A surface that mixes lysines and aspartates with tyrosine rings and isoleucines poses a double problem: a binder must cover the nonpolar groups while leaving the charged ones paired or solvated. Here that surface was a largely helical site on a DNA polymerase beta domain protein region from Fusobacteriaceae, and the binder was an antibody Fv. All structures and binding effects below were computed, and would need confirming by experiment.

Target sequence: MTLETFKNILIAENIFEKYKIDKIGIFGSTARGEDGKDIDVLVEDTDYKKWINLKKEFEEKTNISLDIMIEKYANPIVLMRAKKEIVYVTKYS

Starting Fv: VH: EVQLEESGPELVRPGTSVKISCKASGYTFTDYIMGWVKQRPGHGFEWIGDIYPGSGLITNNEKFRGKAILTADTSSSTAYMQLSSLTSEDSAVYFCARSKLNDEDEEYWGQGTSVTVSS VL: DIVLTQAAFSNPVTLGASASISCRSSKSLLKSNSETRFYWYLQKPGQSPQLLIYQISNRYSGAPDRFSGSGSGTDFTLRISRVEAEDVGVYYCAQEYDGPRTFGGGTKLEIK

Structure prediction before any mutation:
Amino acid sequence: MTLETFKNILIAENIFEKYKIDKIGIFGSTARGEDGKDIDVLVEDTDYKKWINLKKEFEEKTNISLDIMIEKYANPIVLMRAKKEIVYVTKYS
Amino acid sequence: EVQLEESGPELVRPGTSVKISCKASGYTFTDYIMGWVKQRPGHGFEWIGDIYPGSGLITNNEKFRGKAILTADTSSSTAYMQLSSLTSEDSAVYFCARSKLNDEDEEYWGQGTSVTVSS
Amino acid sequence: DIVLTQAAFSNPVTLGASASISCRSSKSLLKSNSETRFYWYLQKPGQSPQLLIYQISNRYSGAPDRFSGSGSGTDFTLRISRVEAEDVGVYYCAQEYDGPRTFGGGTKLEIK
């Protein structure tokens, strides 16, 4: 799944409003413009139960793996690498 | 019948590590949250962190970052907690606790694992 | 972090009387969408904690109907009508506002 397809699905399914998300950070191969079966995302909200529910909904609808990293709980080295390539998506962009 | 069976008591030396287990049965292990809780006499309860075995998502209380490592083995329906760099302050009873993802009306606790750090 | 404060002991009660246990939060636990993740637990001697009340006032299905919870914002109360010998133990309040669950220090129920 490409970055543009991912963004279009989030908007079409009203994910930003449903889960009260201001922005989602995308990193890894999807952020580099690759088409794959895994999407790596960085989120800020520490309410991990909402992220588990988002992961389940997205994977059921698309059959694409959504790998969620919560910034506060992330390994610092992994986080630093992710932030170097991160692309943020919002409901407006 | 939901059961959480924790590993037996541990007597360990300072500066070492210990890994305790929580074997789950009577439910679908990957559909529920597994939490870990510390109880010391006179200090009440401290929530250490949670793991959702279905996705591997982990949240740790900041106080336990670097102290406690949570893992889960879905093939054996067993959650693990490893405590590192043990000190006398780590002497406690440690519980695993299963919670529902989307409801709060039910919570099961293991019997507790006593860890004693002694020189 | 949000601190929950409980007295270490309840006023002693006779069997069959009512008891009340208070818990005060250092921060209002009111949230958008009105659900408050606030709990009461009982730890009987030599046992694991057991959930009694969730969302301030909802009884866990296995909890006796003589337990009731109330409160809002910063002040919360567990009421036990018709106290029985099996109710002896330490009662803990707990909250999960937006971080890890935190617990009060516990209130020991005393029977005369």

Numbering is sequential along each chain. H: and L: mark the binder's heavy and light chains, and unprefixed residues belong to the target. Each variant was compared with its parent, the best design up to that point.

The first variant swapped T to A at position H:59, in CDR-H2, where threonine lay against Y48 and Y73. Set against the target, it showed a predicted gain in affinity and became the parent. Alanine kept both contacts, so the rings may prefer a nonpolar neighbor to a hydroxyl.

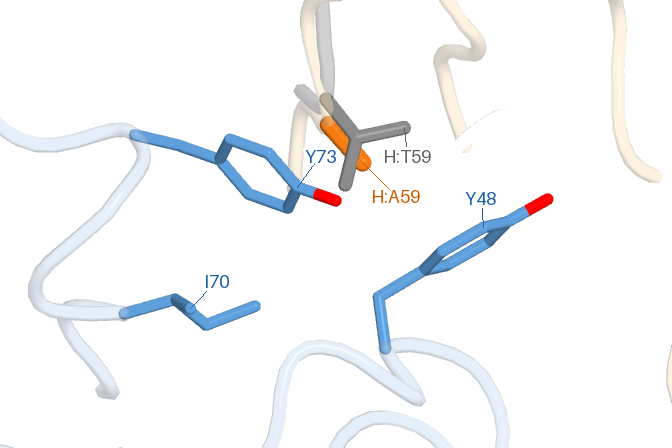
T to A at H:59 with Y48, I70 and Y73, the old side chain in gray, the new in orange and target residues in blue. Throughout, dashed lines are the polar contacts of just the one model drawn; a bond that most other predictions lack is treated as absent in the text.

That alanine, resting on Y48 and Y73, was then swapped, A to V at position H:59. The binder bearing valine was predicted to perform like the parent, which was retained. Valine met the same rings. Since it is about the size of threonine, the earlier gain probably owed more to losing the hydroxyl than to losing bulk.

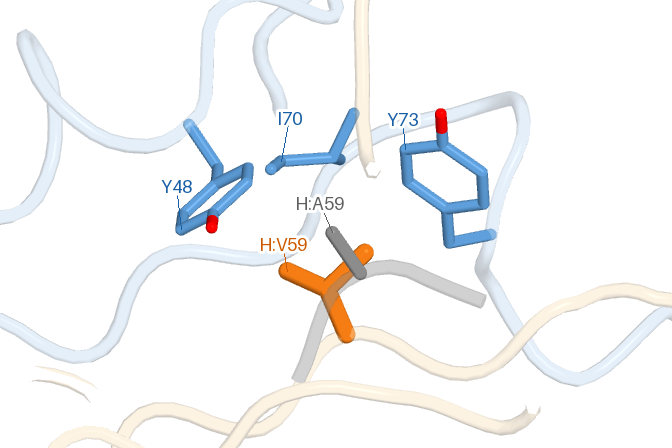
A to V at H:59, with Y48, I70 and Y73.

S to A at position L:32 replaced a CDR-L1 serine with no stable target contact. In predicted standing it matched the parent, and it was not kept. Alanine also stayed clear of the target. Hydrogen bonds appeared elsewhere, from H:Y52 to K56 and H:R65 to the A74 backbone, without evident benefit.

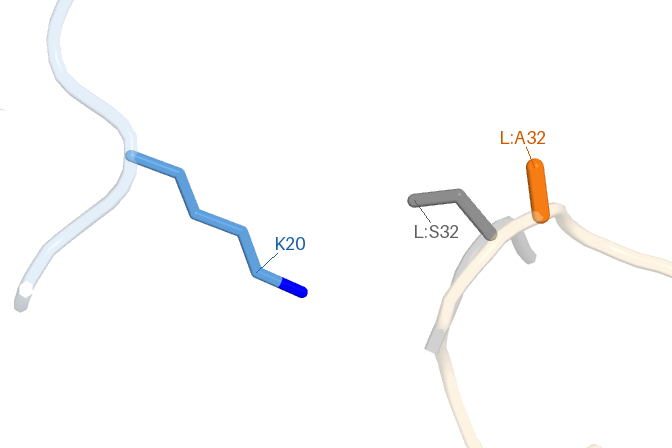
S to A at L:32, with K20.

G to D at position L:99 altered a CDR-L3 glycine that only grazed T46 and Y73. The predicted effect was stronger binding, and the swap was carried forward. Aspartate lay against T46, formed a salt bridge with K72 and hydrogen-bonded to Y73, while L:R101 gained a hydrogen bond to Y48. The carboxylate likely helped by engaging partners that glycine could not reach.

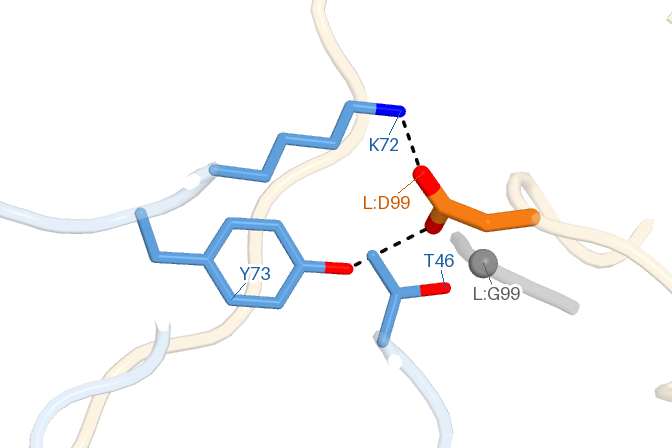
G to D at L:99, with T46, K72 and Y73.

In CDR-H2, S to Q at position H:55 replaced a serine touching K55. In the model this swap seemed favorable to binding, and it joined the parent. Glutamine contacted both K55 and D67 and hydrogen-bonded to the I68 backbone; H:Y52 also settled against K55. The longer side chain plausibly let its amide reach a free backbone group on the target's strand.

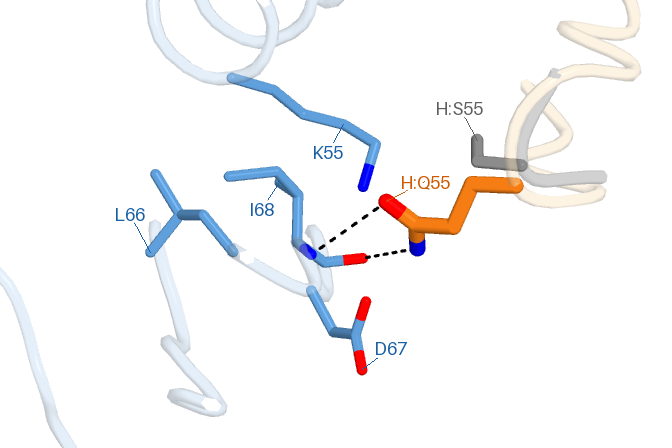
S to Q at H:55, with K55, L66, D67 and I68.

Y to A at position H:52 removed a CDR-H2 ring that lay across I52, K55 and K56. This variant showed a large computed loss in affinity and was dropped. Alanine reached only I52. H:Q55 traded its D67 contact and I68 hydrogen bond for contact with I52, and H:L57 lost I70. The ring apparently both covered the lysines' hydrocarbon stems and supported its own loop.

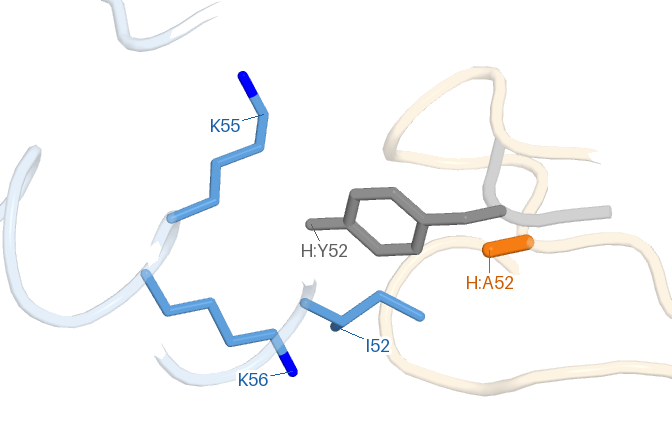
Y to A at H:52, with I52, K55 and K56.

L to D at position H:101 replaced a CDR-H3 leucine touching K49, I52, N53 and K56. The binder bearing it was predicted to fall far short of the parent, which stood. Aspartate touched only K49, and hydrogen bonds from the H:K100 backbone to K49 and from H:N102 to N53 vanished. Despite the nearby lysines, this spot seemed to need nonpolar cover more than an opposite charge.

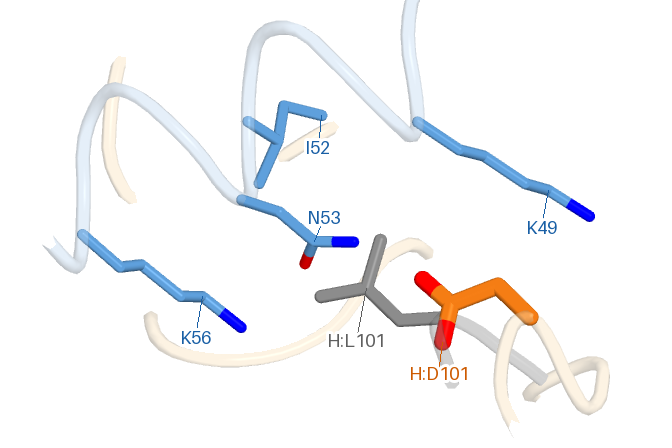
L to D at H:101, with K49, I52, N53 and K56.

D to T at position H:50 changed a CDR-H2 aspartate that contacted and hydrogen-bonded to Y48. In predicted standing it surpassed the parent, and replaced it. Threonine preserved both interactions, although H:I33 lost Y48 and I52, and H:L101 lost N53. The contacts did not explain the gain; a neutral hydroxyl may simply cost less to bury than a carboxylate.

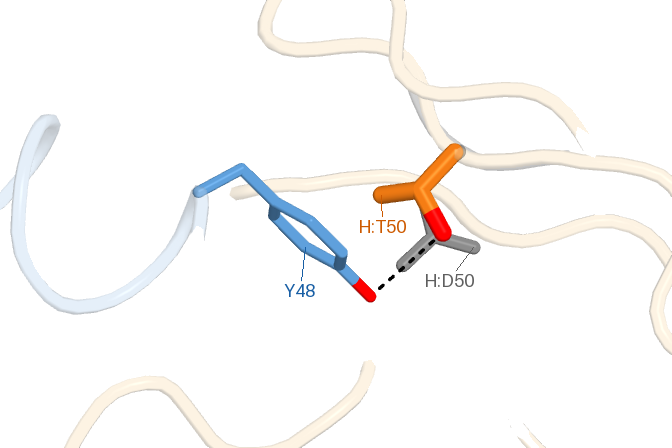
D to T at H:50, with Y48.

In CDR-H3, N to W at position H:102 replaced an asparagine hydrogen-bonded to N53. Binding was expected to weaken, and the swap was discarded. Tryptophan merely brushed N53 and K56, while the H:L101 backbone picked up a hydrogen bond to N53. The large ring presumably found too little surface to pay for its presence.

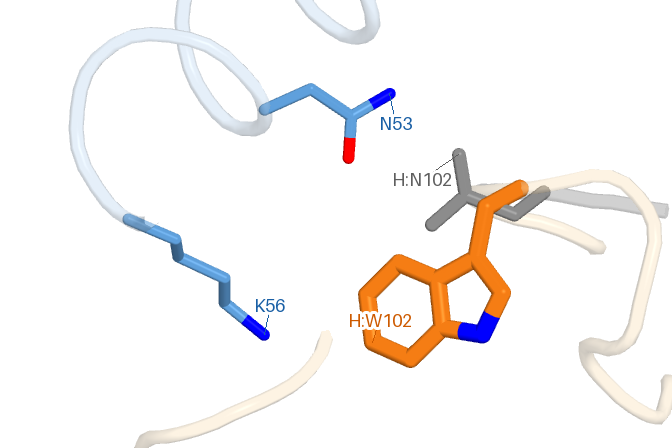
N to W at H:102, with N53 and K56.

Y to H at position H:32 changed a CDR-H1 tyrosine in marginal contact with K56. In the model it seemed inconsequential for binding, and the parent stayed. Histidine made no lasting contact, and N53 switched its hydrogen bond from H:N102 to the H:L101 backbone. The tyrosine had probably contributed little.

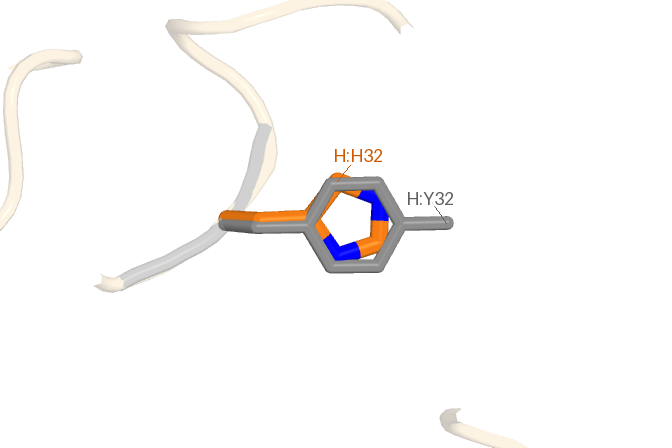
Y to H at H:32, with no target residue near enough to draw.

Q to N at position H:55 shortened the glutamine that touched K55 and D67 and bonded to the I68 backbone. The variant showed a large predicted loss in affinity and was set aside. Asparagine kept only K55. The H:T50 bond to Y48, the H:D31 backbone bond to K56 and the H:Y52 contact with K55 also went, though H:I33, H:L57 and H:L101 gained contacts. Like serine, asparagine was probably too short to reach the strand.

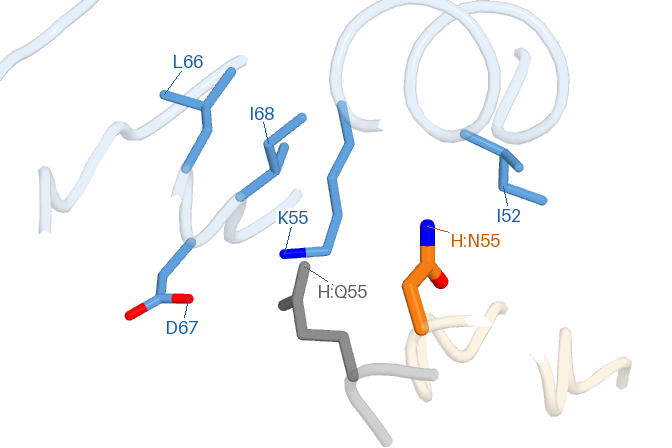
Q to N at H:55, with I52, K55, L66, D67 and I68.

In CDR-L1, N to F at position L:33 replaced an asparagine linked to K20 by a backbone hydrogen bond. The binder bearing it was computed to perform on a par with the parent, and was not adopted. Phenylalanine leaned on K20 instead, perhaps exchanging one modest interaction for another.

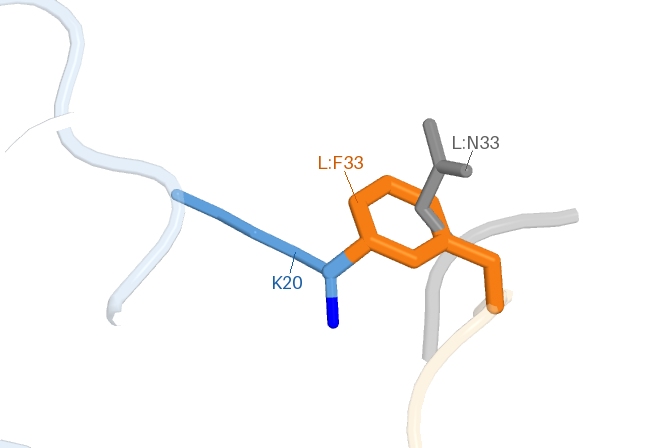
N to F at L:33, with K20.

Y to F at position H:52 removed the hydroxyl from the ring covering I52, K55 and K56. Its predicted standing was level with the parent, so tyrosine remained. Phenylalanine retained all three contacts, suggesting that the ring did the work.

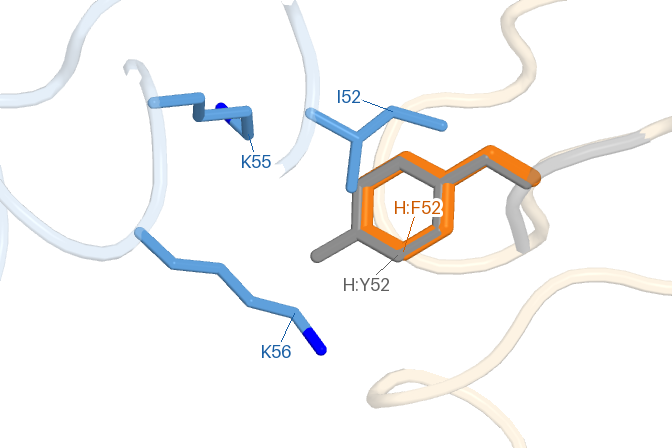
Y to F at H:52, with I52, K55 and K56.

I to R at position H:33 replaced a CDR-H1 isoleucine resting on K49. The predicted effect was much weaker binding, and the parent was unchanged. The complex could not be modelled reliably, leaving no contacts to interpret. Crowding, or repulsion from K49, was a possible cause.

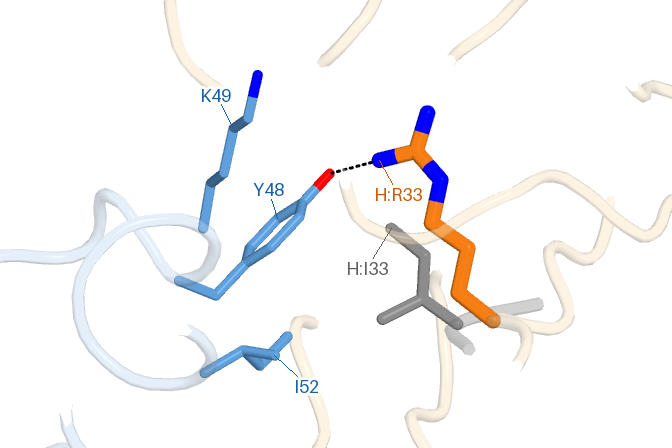
I to R at H:33, with Y48, K49 and I52.

Y to D at position H:52 exchanged the ring over I52, K55 and K56 for a carboxylate. In the model this seemed highly unfavorable to binding, and it was not kept. Aspartate touched only I52 and paired with neither lysine; H:Q55 lost D67, while H:L101 regained N53. As with alanine, the missing aromatic surface was the likely cause.

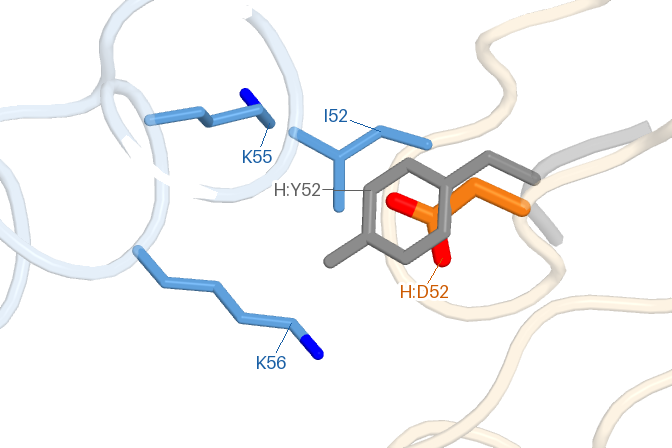
Y to D at H:52, with I52, K55 and K56.

A to R at position H:59 replaced the alanine against Y48 and Y73. This variant showed a large computed loss in affinity and was dropped. No dependable binding geometry emerged, so the reason remained uncertain, but a long, charged side chain probably could not fit where alanine and valine had.

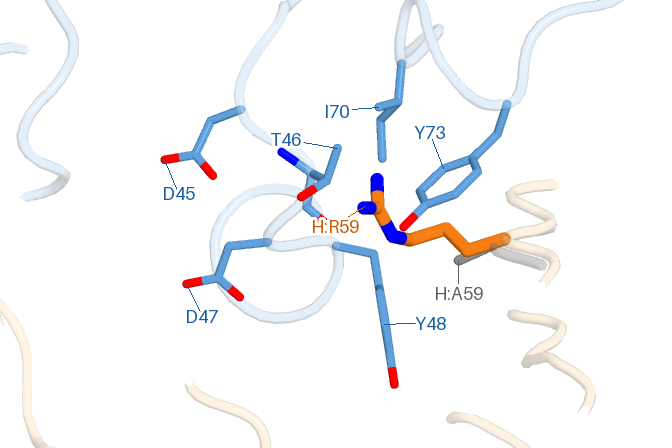
A to R at H:59, laid onto the parent's pose, with D45, T46, D47, Y48, I70 and Y73.

The best design overall carried four swaps: T to A at H:59, G to D at L:99, S to Q at H:55 and D to T at H:50. It was predicted to bind far better than the starting Fv, with a confidently modelled interface.

Final Fv: VH: EVQLEESGPELVRPGTSVKISCKASGYTFTDYIMGWVKQRPGHGFEWIGTIYPGQGLIANNEKFRGKAILTADTSSSTAYMQLSSLTSEDSAVYFCARSKLNDEDEEYWGQGTSVTVSS VL: DIVLTQAAFSNPVTLGASASISCRSSKSLLKSNSETRFYWYLQKPGQSPQLLIYQISNRYSGAPDRFSGSGSGTDFTLRISRVEAEDVGVYYCAQEYDDPRTFGGGTKLEIK

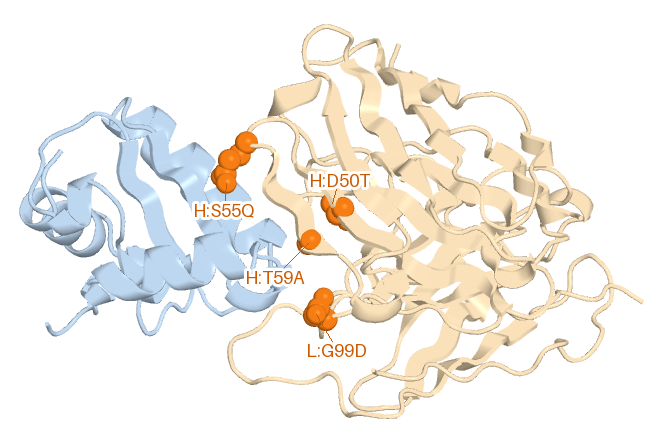
The whole final complex, with the target in pale blue, the binder in pale orange and side chains that differ from the start as orange spheres.

For this target, the predictions favored nonpolar cover around I52 and the neighboring lysine stems, from an aromatic ring at H:52 and leucine at H:101. Beside Y48 they favored compact, uncharged side chains: alanine or valine at H:59, and threonine at H:50. Polar groups were favored where they reached definite partners, namely glutamine at H:55 for the I68 backbone, aspartate at L:99 for K72 and Y73, and asparagine at H:102 for N53. The final model also paired L:R37 with D47 and L:E96 with K49, though neither binder position was varied. The swaps tried at L:32, L:33 and H:32 mattered little. The predictions argued against aspartate at H:52 or H:101 despite the nearby lysines, arginine at H:33 or H:59, tryptophan at H:102, and shorter side chains at H:52 or H:55.